# A minibinder for acylneuraminate cytidylyltransferase

Target, acylneuraminate cytidylyltransferase from Bacteroidota: MTPGYKSMAAVAIIQARMGSTRLRGKSLMPLAGVPLLKRVISSVQRNAFINNVIVATSTLPEDDPIEAYCQYLDIDCVRGDSKDVLSRFVKAAEGLPGTDNIVRVTADNPFNRHDVSADLYETHVTGGYDYTYVDGLSHIAYEVINVGALRKIWDSATLNEYHREHVTPYFRDNPEQFKLHCVNSDYEGLRPQTDKLLTVDSAEDHQRIEKMIIDINYDKQPDMDFNEIYQWLKLNIHQ

Starting binder, 71 residues: RRLRRFEDFLSRASRSDFASSERGRRILLIFRVVLYLLKNFGGAGSKEFLEEVLYALRSHDGNDDFRRFFR

The two are predicted to dock like this:
């Protein structure tokens, strides 16, 4: 760990709600014995460039258990509007300097290529970008957002419901207003191998991923090489 | 059923001396999650949370109400 890294570190904001069309309450549904949200939090916390994690959930009563679980885990939790996810991110970033950065995390992606996310963050900081992402790999790599840029979006007169719900599309819809960086997704076949297979959205996703976690003994290997995941997918899904 | 017993237990524990301690508050928080899982998923996965609570209670001087509930 680099001594100066803490002063340049990011706050991770995990958007999480119990409301899901295909899998109600999935954020707290156990996945091989561990709630999905905890798996996401743990994965985020393994990144050396992240010094704080905030869960951003809604004020709806159905989300009370998310706040309770966060308090149990000693994880900061902010609550806001259920559909205006952008507003929850702005609230979670309140008080941070505009030169700081946040990392956007969705609570249905429990696996992260930490090497990709670390490279992405370093590139973001070094280049002074407003928004940095890997095209098509948000399910295994984070998105990095400058706090000042987030606030600029929030103050925008052209902000619509789609931007509020999904947070980062405003950057891509208005590329001339921001310094954007899209990291090439060519980590050599990662997208075809993993797309829609490592996100928990349906009961079928839950069953598949639970079997994988058990089969590869994932929880006994905190620094699990992603190659174990790829090999399992190749043998059990792509065959 | 066990759900009603658990709800009754949580109500009593929330009003007791147990709820005034940091560790007690943390255990009550996880019980809220367990209650949610029982109501919405028929207890799927709640066993792991309950075992964690039981372990924590075993290493305490313990509130007797909690120990009796999990016997």
């Amino acid at each position: 760990m680099t001594p100066g890294y803490k002063s340049m570190a990011a706050v991770a904001i995990i958007q999480a709600r119990m409301g899901s069309t295909r899998l109600r309450g999935k954020s707290l549904m156990p996945l091989a014995g561990v709630p999905l949200l905890k798996r996401v939090i743990s994965s985020v916390q393994r990144n050396a460039f992240i010094n704080n994690v905030i869960v951003a959930t809604s004020t709806l009563p159905e989300d009370d258990p998310i706040e309770a679980y966060c308090q149990y885990l000693d994880i900061d939790c902010v609550r806001g509007d259920s559909k205006d996810v952008l507003s929850r991110f702005v609230k979670a970033a309140e008080g941070l300097p505009g030169t700081d950065n946040i990392v956007r995390v969705t609570a249905d992606n429990p696996f992260n290529r930490h090497d990709v996310s670390a490279d992405l963050y370093e590139t973001h900081v070094t280049g002074g970008y407003d928004y940095t992402y890997v095209d098509g790999l948000s399910h295994i790599a984070y998105e990095v957002i400058n706090v000042g840029a987030l606030r600029k979006i929030w103050d925008s007169a052209t902000l619509n419901e789609y931007h509020r719900e999904h947070v980062t599309p405003y950057f891509r819809d208005n590329p001339e207003q921001f310094k954007l960086h899209c990291v090439n997704s060519d980590y050599e076949g990662l997208r075809p191998q993993t797309d829609k297979l490592l996100t928990v959205d349906s009961a079928e996703d839950h069953q598949r991923i639970e079997k994988m976690i058990i089969d590869i003994n994932y929880d006994k290997q905190p620094d699990m090489d992603f190659n174990e995941i790829y090999q399992w997918l190749k043998l059990n899904i792509h065959q | 059923r066990r759900l009603r017993r658990f709800e009754d237990f949580l109500s009593r524990a929330s009003r007791s001396d147990f709820a005034s301690s940091e560790r007690g508050r943390r255990i009550l928080l996880i019980f809220r999650v367990v209650l949610y899982l029982l109501k919405n998923f028929g207890g799927a996965g709640s066993k792991e949370f309950l075992e964690e609570v039981l372990y924590a209670l075993r290493s305490h001087d313990g509130n007797d109400d909690f120990r009796r509930f999990f016997r």

The site on the target combines a helical surface, including E62, P65, A68, Y69, Q71 and Y72, with loops bearing M18, R24, G25, P30, G33 and P35. All structures and binding outcomes described here are computed predictions rather than measurements. Each mutant is made from, and compared with, the best binder so far, called the incumbent.

## 1. F69I

The starting design has no reliable pose, so F69, in the binder's fourth helix, has no assignable partners. With isoleucine there, predicted binding is stronger, and F69I is carried forward. I69 makes no consistent contact with the target, so the contacts do not explain the gain.

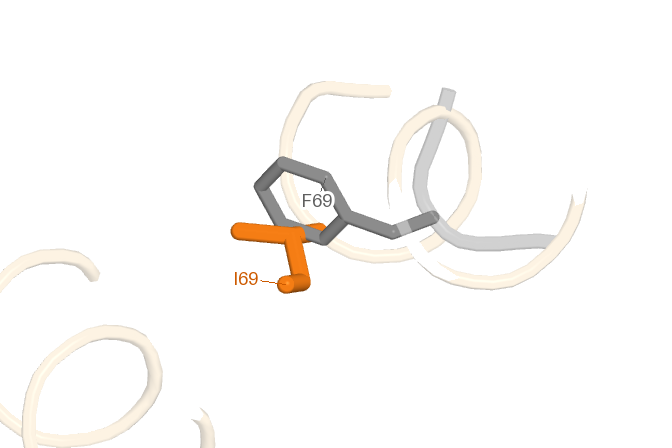
F69I, with the old side chain gray and the new one orange; target residues, blue in other close-ups, are too distant to appear. Throughout, dashed lines are the polar contacts of just the one model drawn; the discussion ignores those that don't recur across predictions.

## 2. A56P

Proline replaces A56, which grazes target Y72 from the binder's third helix. The mutant scores below the incumbent and cannot be placed reliably. Proline lacks a backbone amide hydrogen and probably disrupts the helix.

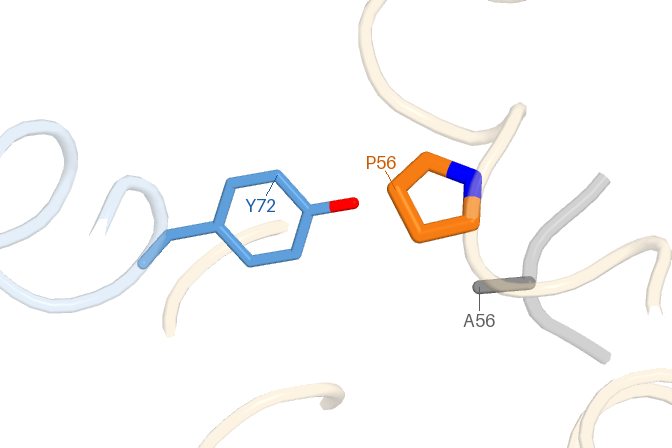
A56P beside target Y72.

## 3. L29A and E48V

L29, in the binder's second helix, rests against target A68, Q71 and Y72; E48, in the third, meets target P30 and G33. Editing both leaves predicted binding about the same, and the incumbent stays. A29 keeps A68 and Q71 but loses Y72, V48 shifts to target P35, and binder V33 gains A68. These changes may offset one another.

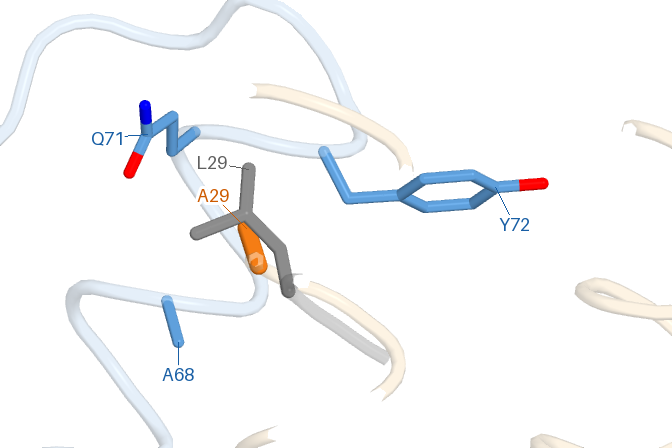
L29A with target A68, Q71 and Y72.

## 4. L29A and G45A

The leucine against target A68, Q71 and Y72 is shortened again, while G45, a binder loop residue brushing target M29 and P30, gains a methyl group. Predicted binding is weaker, with no dependable pose. The loop may need glycine's backbone freedom, although G45A is not tested alone.

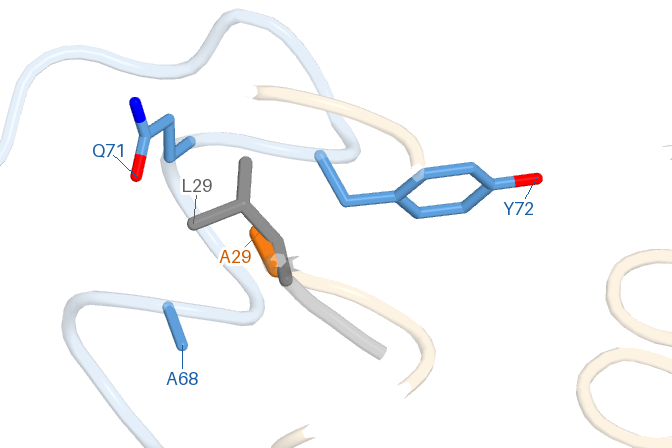
L29A near target A68, Q71 and Y72.

## 5. F41E

Glutamate replaces F41, whose ring extends from the binder's second helix to target R24, G25 and M29. This mutant scores far below the incumbent, and its placement is uncertain. A carboxylate, costly to strip of water, apparently cannot substitute for a broad nonpolar ring, even near an arginine.

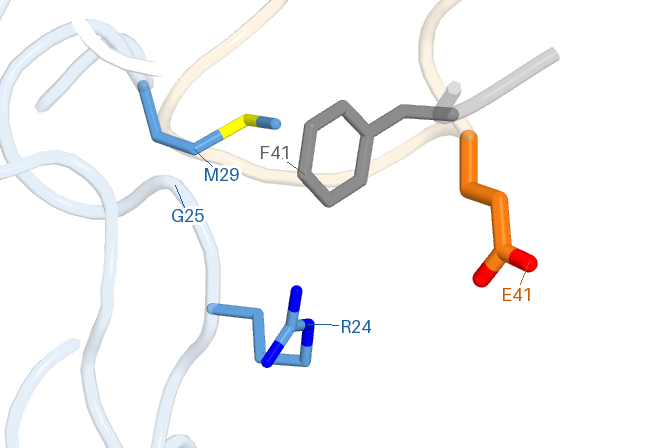
F41E laid onto the incumbent's pose, with target R24, G25 and M29.

## 6. E48V

Binder E48, which lies against target P30 and G33, now becomes valine with no accompanying edit. The mutant scores about level with the incumbent and is not kept. V48 retains both partners and adds target P35, but the extra packing brings no clear benefit in this sequence.

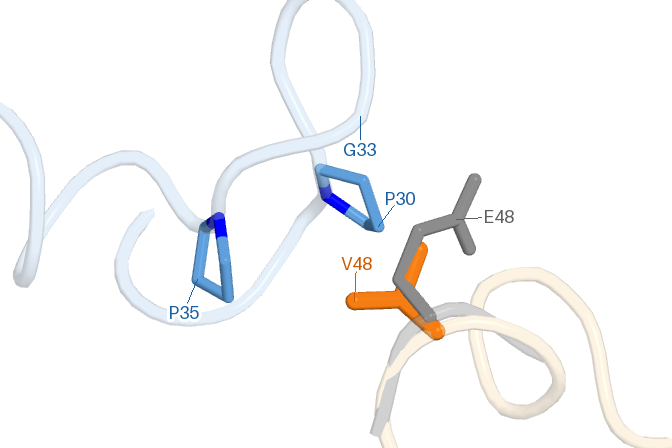
E48V among target P30, G33 and P35.

## 7. E48Q

Glutamine preserves the length of binder E48, beside target P30 and G33, while removing its charge. Predicted binding is weaker, and no trustworthy pose emerges. Since uncharged valine is tolerated, charge loss alone is an unlikely cause; a polar amide may give up the charge without supplying valine's nonpolar surface.

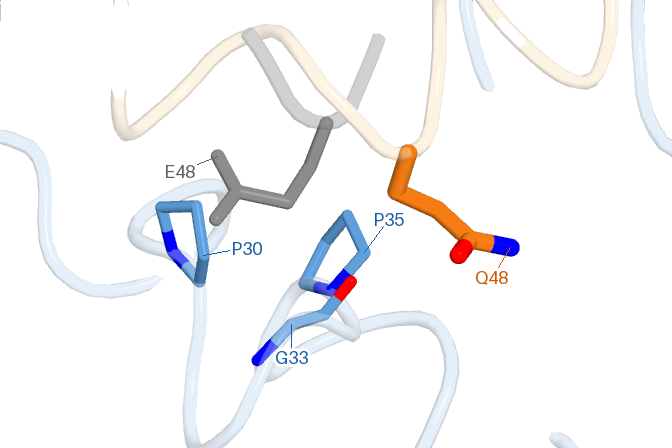
E48Q with target P30, G33 and P35.

## 8. Y36N and E48Q

Y36, in the binder's second helix, contacts target M18, E62 and P65, while binder E48 meets target P30 and G33. With amides at both positions, predicted binding is much weaker and the pose is unresolved. E48Q alone costs less, suggesting that losing the tyrosine ring adds to the damage.

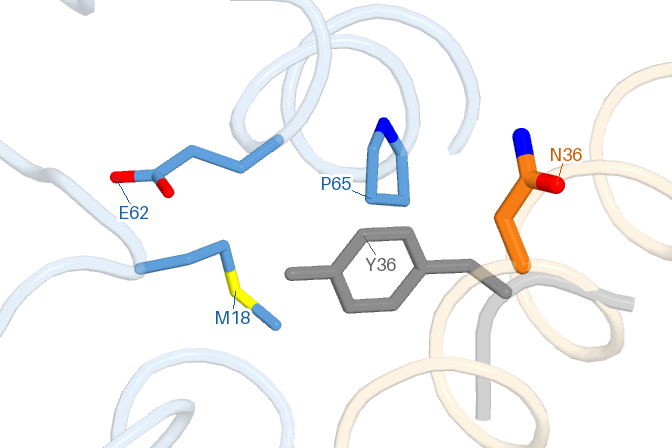
Y36N laid onto the incumbent's pose, with target M18, E62 and P65.

## 9. R26Y and Y36H

R26, also in the binder's second helix, lies along target Y72 and hydrogen-bonds to its backbone. It becomes tyrosine, while histidine replaces binder Y36 against target M18, E62 and P65. The mutant scores far below the incumbent and has no settled placement. Losing arginine's hydrogen bond, shrinking the ring at 36, or both could be responsible.

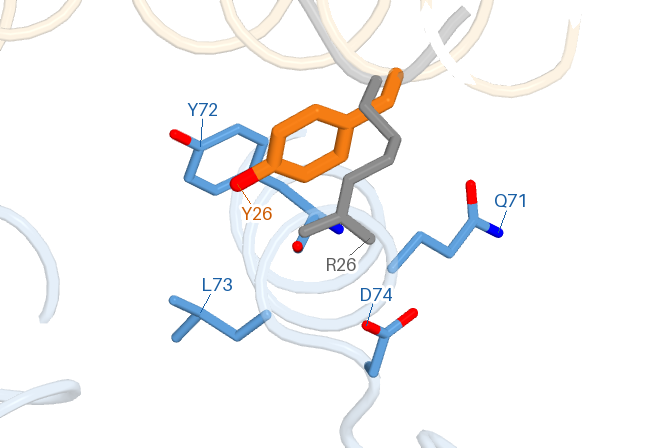
R26Y laid onto the incumbent's pose, with target Q71, Y72, L73 and D74.

## 10. I30L

I30, which meets target Y69 and Y72 from the binder's second helix, becomes its isomer leucine. Predicted binding is essentially unchanged, so the incumbent remains. L30 touches the same tyrosines, which seem to accept either branching pattern.

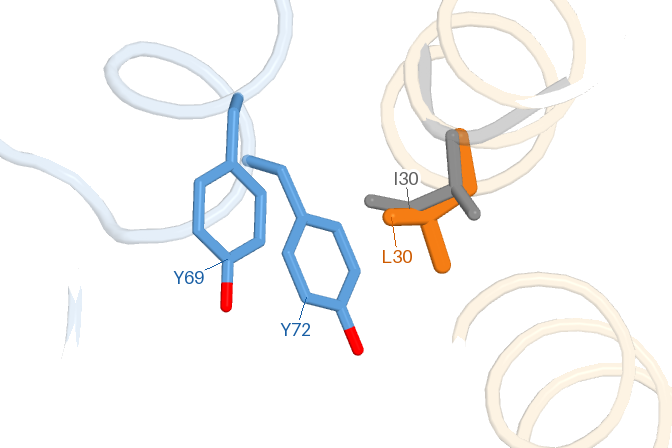
I30L against target Y69 and Y72.

## 11. V33T

Threonine swaps a methyl for a hydroxyl at V33, where the binder's second helix touches target P65. Predicted binding is far weaker, and the mutant cannot be positioned with confidence. Size hardly changes, so the likely cost is a polar group facing a proline ring that offers it no hydrogen bond.

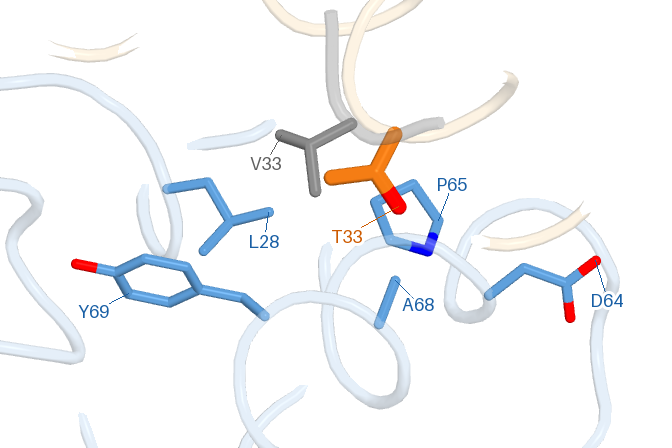
V33T with target L28, D64, P65, A68 and Y69.

## 12. L29A and I30L

Two binder neighbours change together: L29, against target A68, Q71 and Y72, and I30, against target Y69 and Y72. The mutant scores above the incumbent, and both edits are carried forward.

A29 gives up Y72, while L30 keeps both tyrosines. Binder V33 gains target A68, binder Y36 forms a hydrogen bond to the backbone of target E62, and target M18 passes from binder Y36 to binder F41. The helix may be seating differently. I30L alone is neutral and earlier mutants with L29A bring no gain, so the benefit seems to belong to the pair.

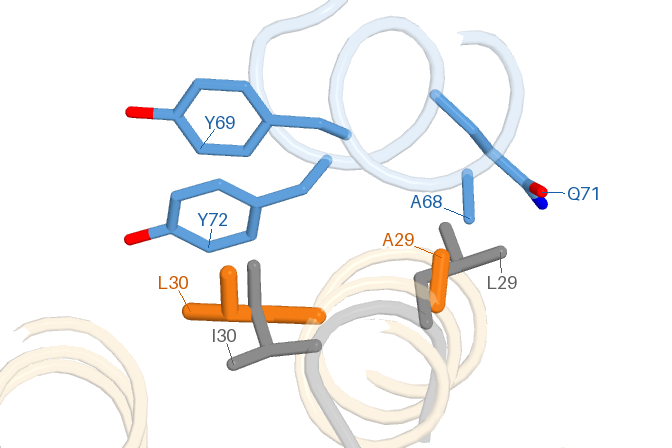
L29A and I30L with target A68, Y69, Q71 and Y72.

## 13. N40Q

This edit adds a methylene to N40, in the binder's second helix, whose backbone hydrogen-bonds to target R24. Predicted binding is much weaker. Q40 has no persistent target contact, binder F41 loses target M18, and binder E52 loses its hydrogen bond to target Y72. Such scattered losses suggest that the longer side chain disturbs the overall fit.

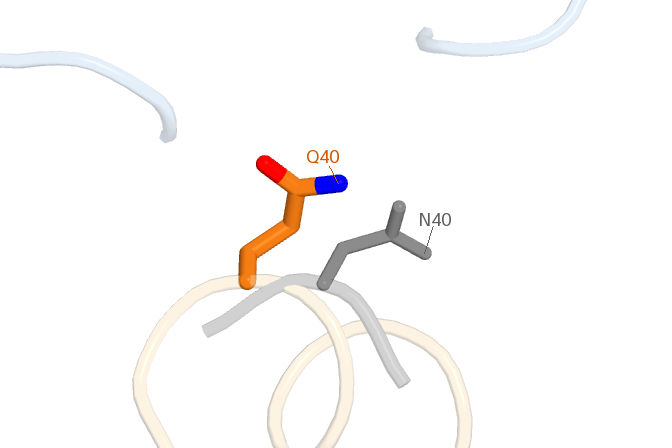
N40Q, with no target residue near enough to draw.

## 14. Y36V

Valine replaces binder Y36, which now rests on target E62 and P65 and hydrogen-bonds to the E62 backbone. The mutant scores below the incumbent. V36 retains only P65, probably because it lacks both tyrosine's reach and its hydroxyl.

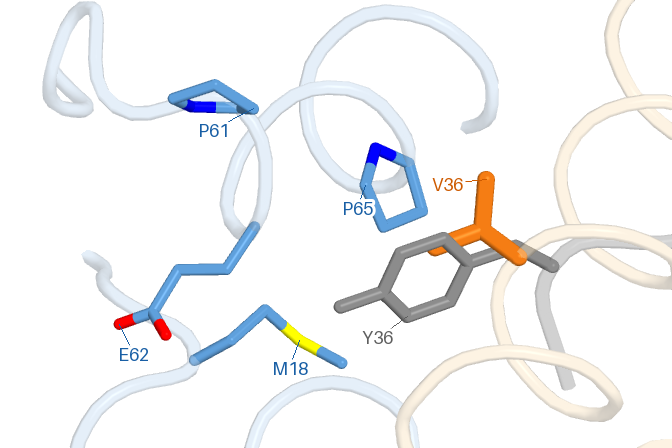
Y36V with target M18, P61, E62 and P65.

## 15. E48V

Binder E48, still against target P30 and G33, becomes valine in an incumbent that now carries A29 and L30. Predicted binding is far stronger, and the edit is kept.

V48 touches target P30, G33 and P35, a proline and glycine patch that plausibly suits a compact hydrophobic group. Yet it has the same partners in mutant 6, so these contacts alone do not explain the gain. Mutant 3, lacking only I30L, also shows no gain, which suggests that valine's benefit depends on how the second helix sits.

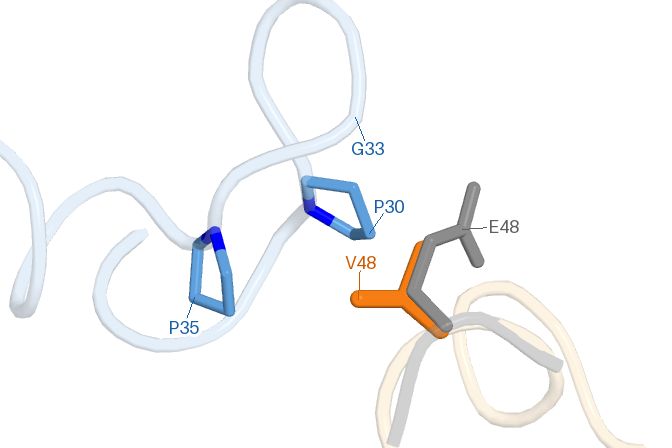
E48V against target P30, G33 and P35.

## What this target wants from a binder

The best design is mutant 15, which carries L29A, I30L, E48V and F69I, scores far above the start and has a confidently predicted interface.

Final sequence: RRLRRFEDFLSRASRSDFASSERGRRILALFRVVLYLLKNFGGAGSKVFLEEVLYALRSHDGNDDFRRIFR

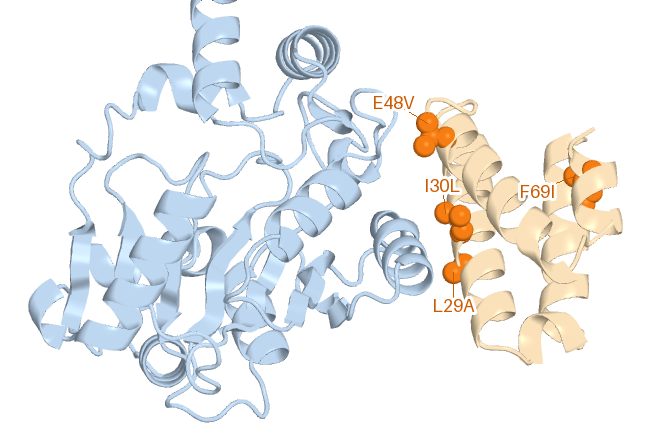
The final complex, with the target pale blue, the binder pale orange and side chains that differ from the start as orange spheres.

The predictions favor a largely nonpolar face on the binder's second and third helices. Against the target's helical surface, they prefer a small alanine at 29, on A68 and Q71, paired with leucine at 30, on Y69 and Y72. Nonpolar V33 covers target P65, A68 and Y69. Large aromatic side chains extend the face: Y36 reaches the backbone of target E62, and F41 covers target M18, R24 and G25.

On the binder's third helix, compact V48 is favored against the target's proline-bearing loop once A29 and L30 are present. Binder F49 meets target L28, P35 and Y69, while binder R26 and E52 both hydrogen-bond to target Y72, though none of these three binder positions is tested alone. Also untested is the possible repulsion between binder E22 and target D74.

The predictions favor keeping binder N40 and, away from the interface, I69. They disfavor a hydroxyl at 33, smaller side chains at 36, an acid at 41, glutamine at 40 or 48, and proline at 56 in the third helix. They also favor revisiting neutral edits after another part of the interface has changed.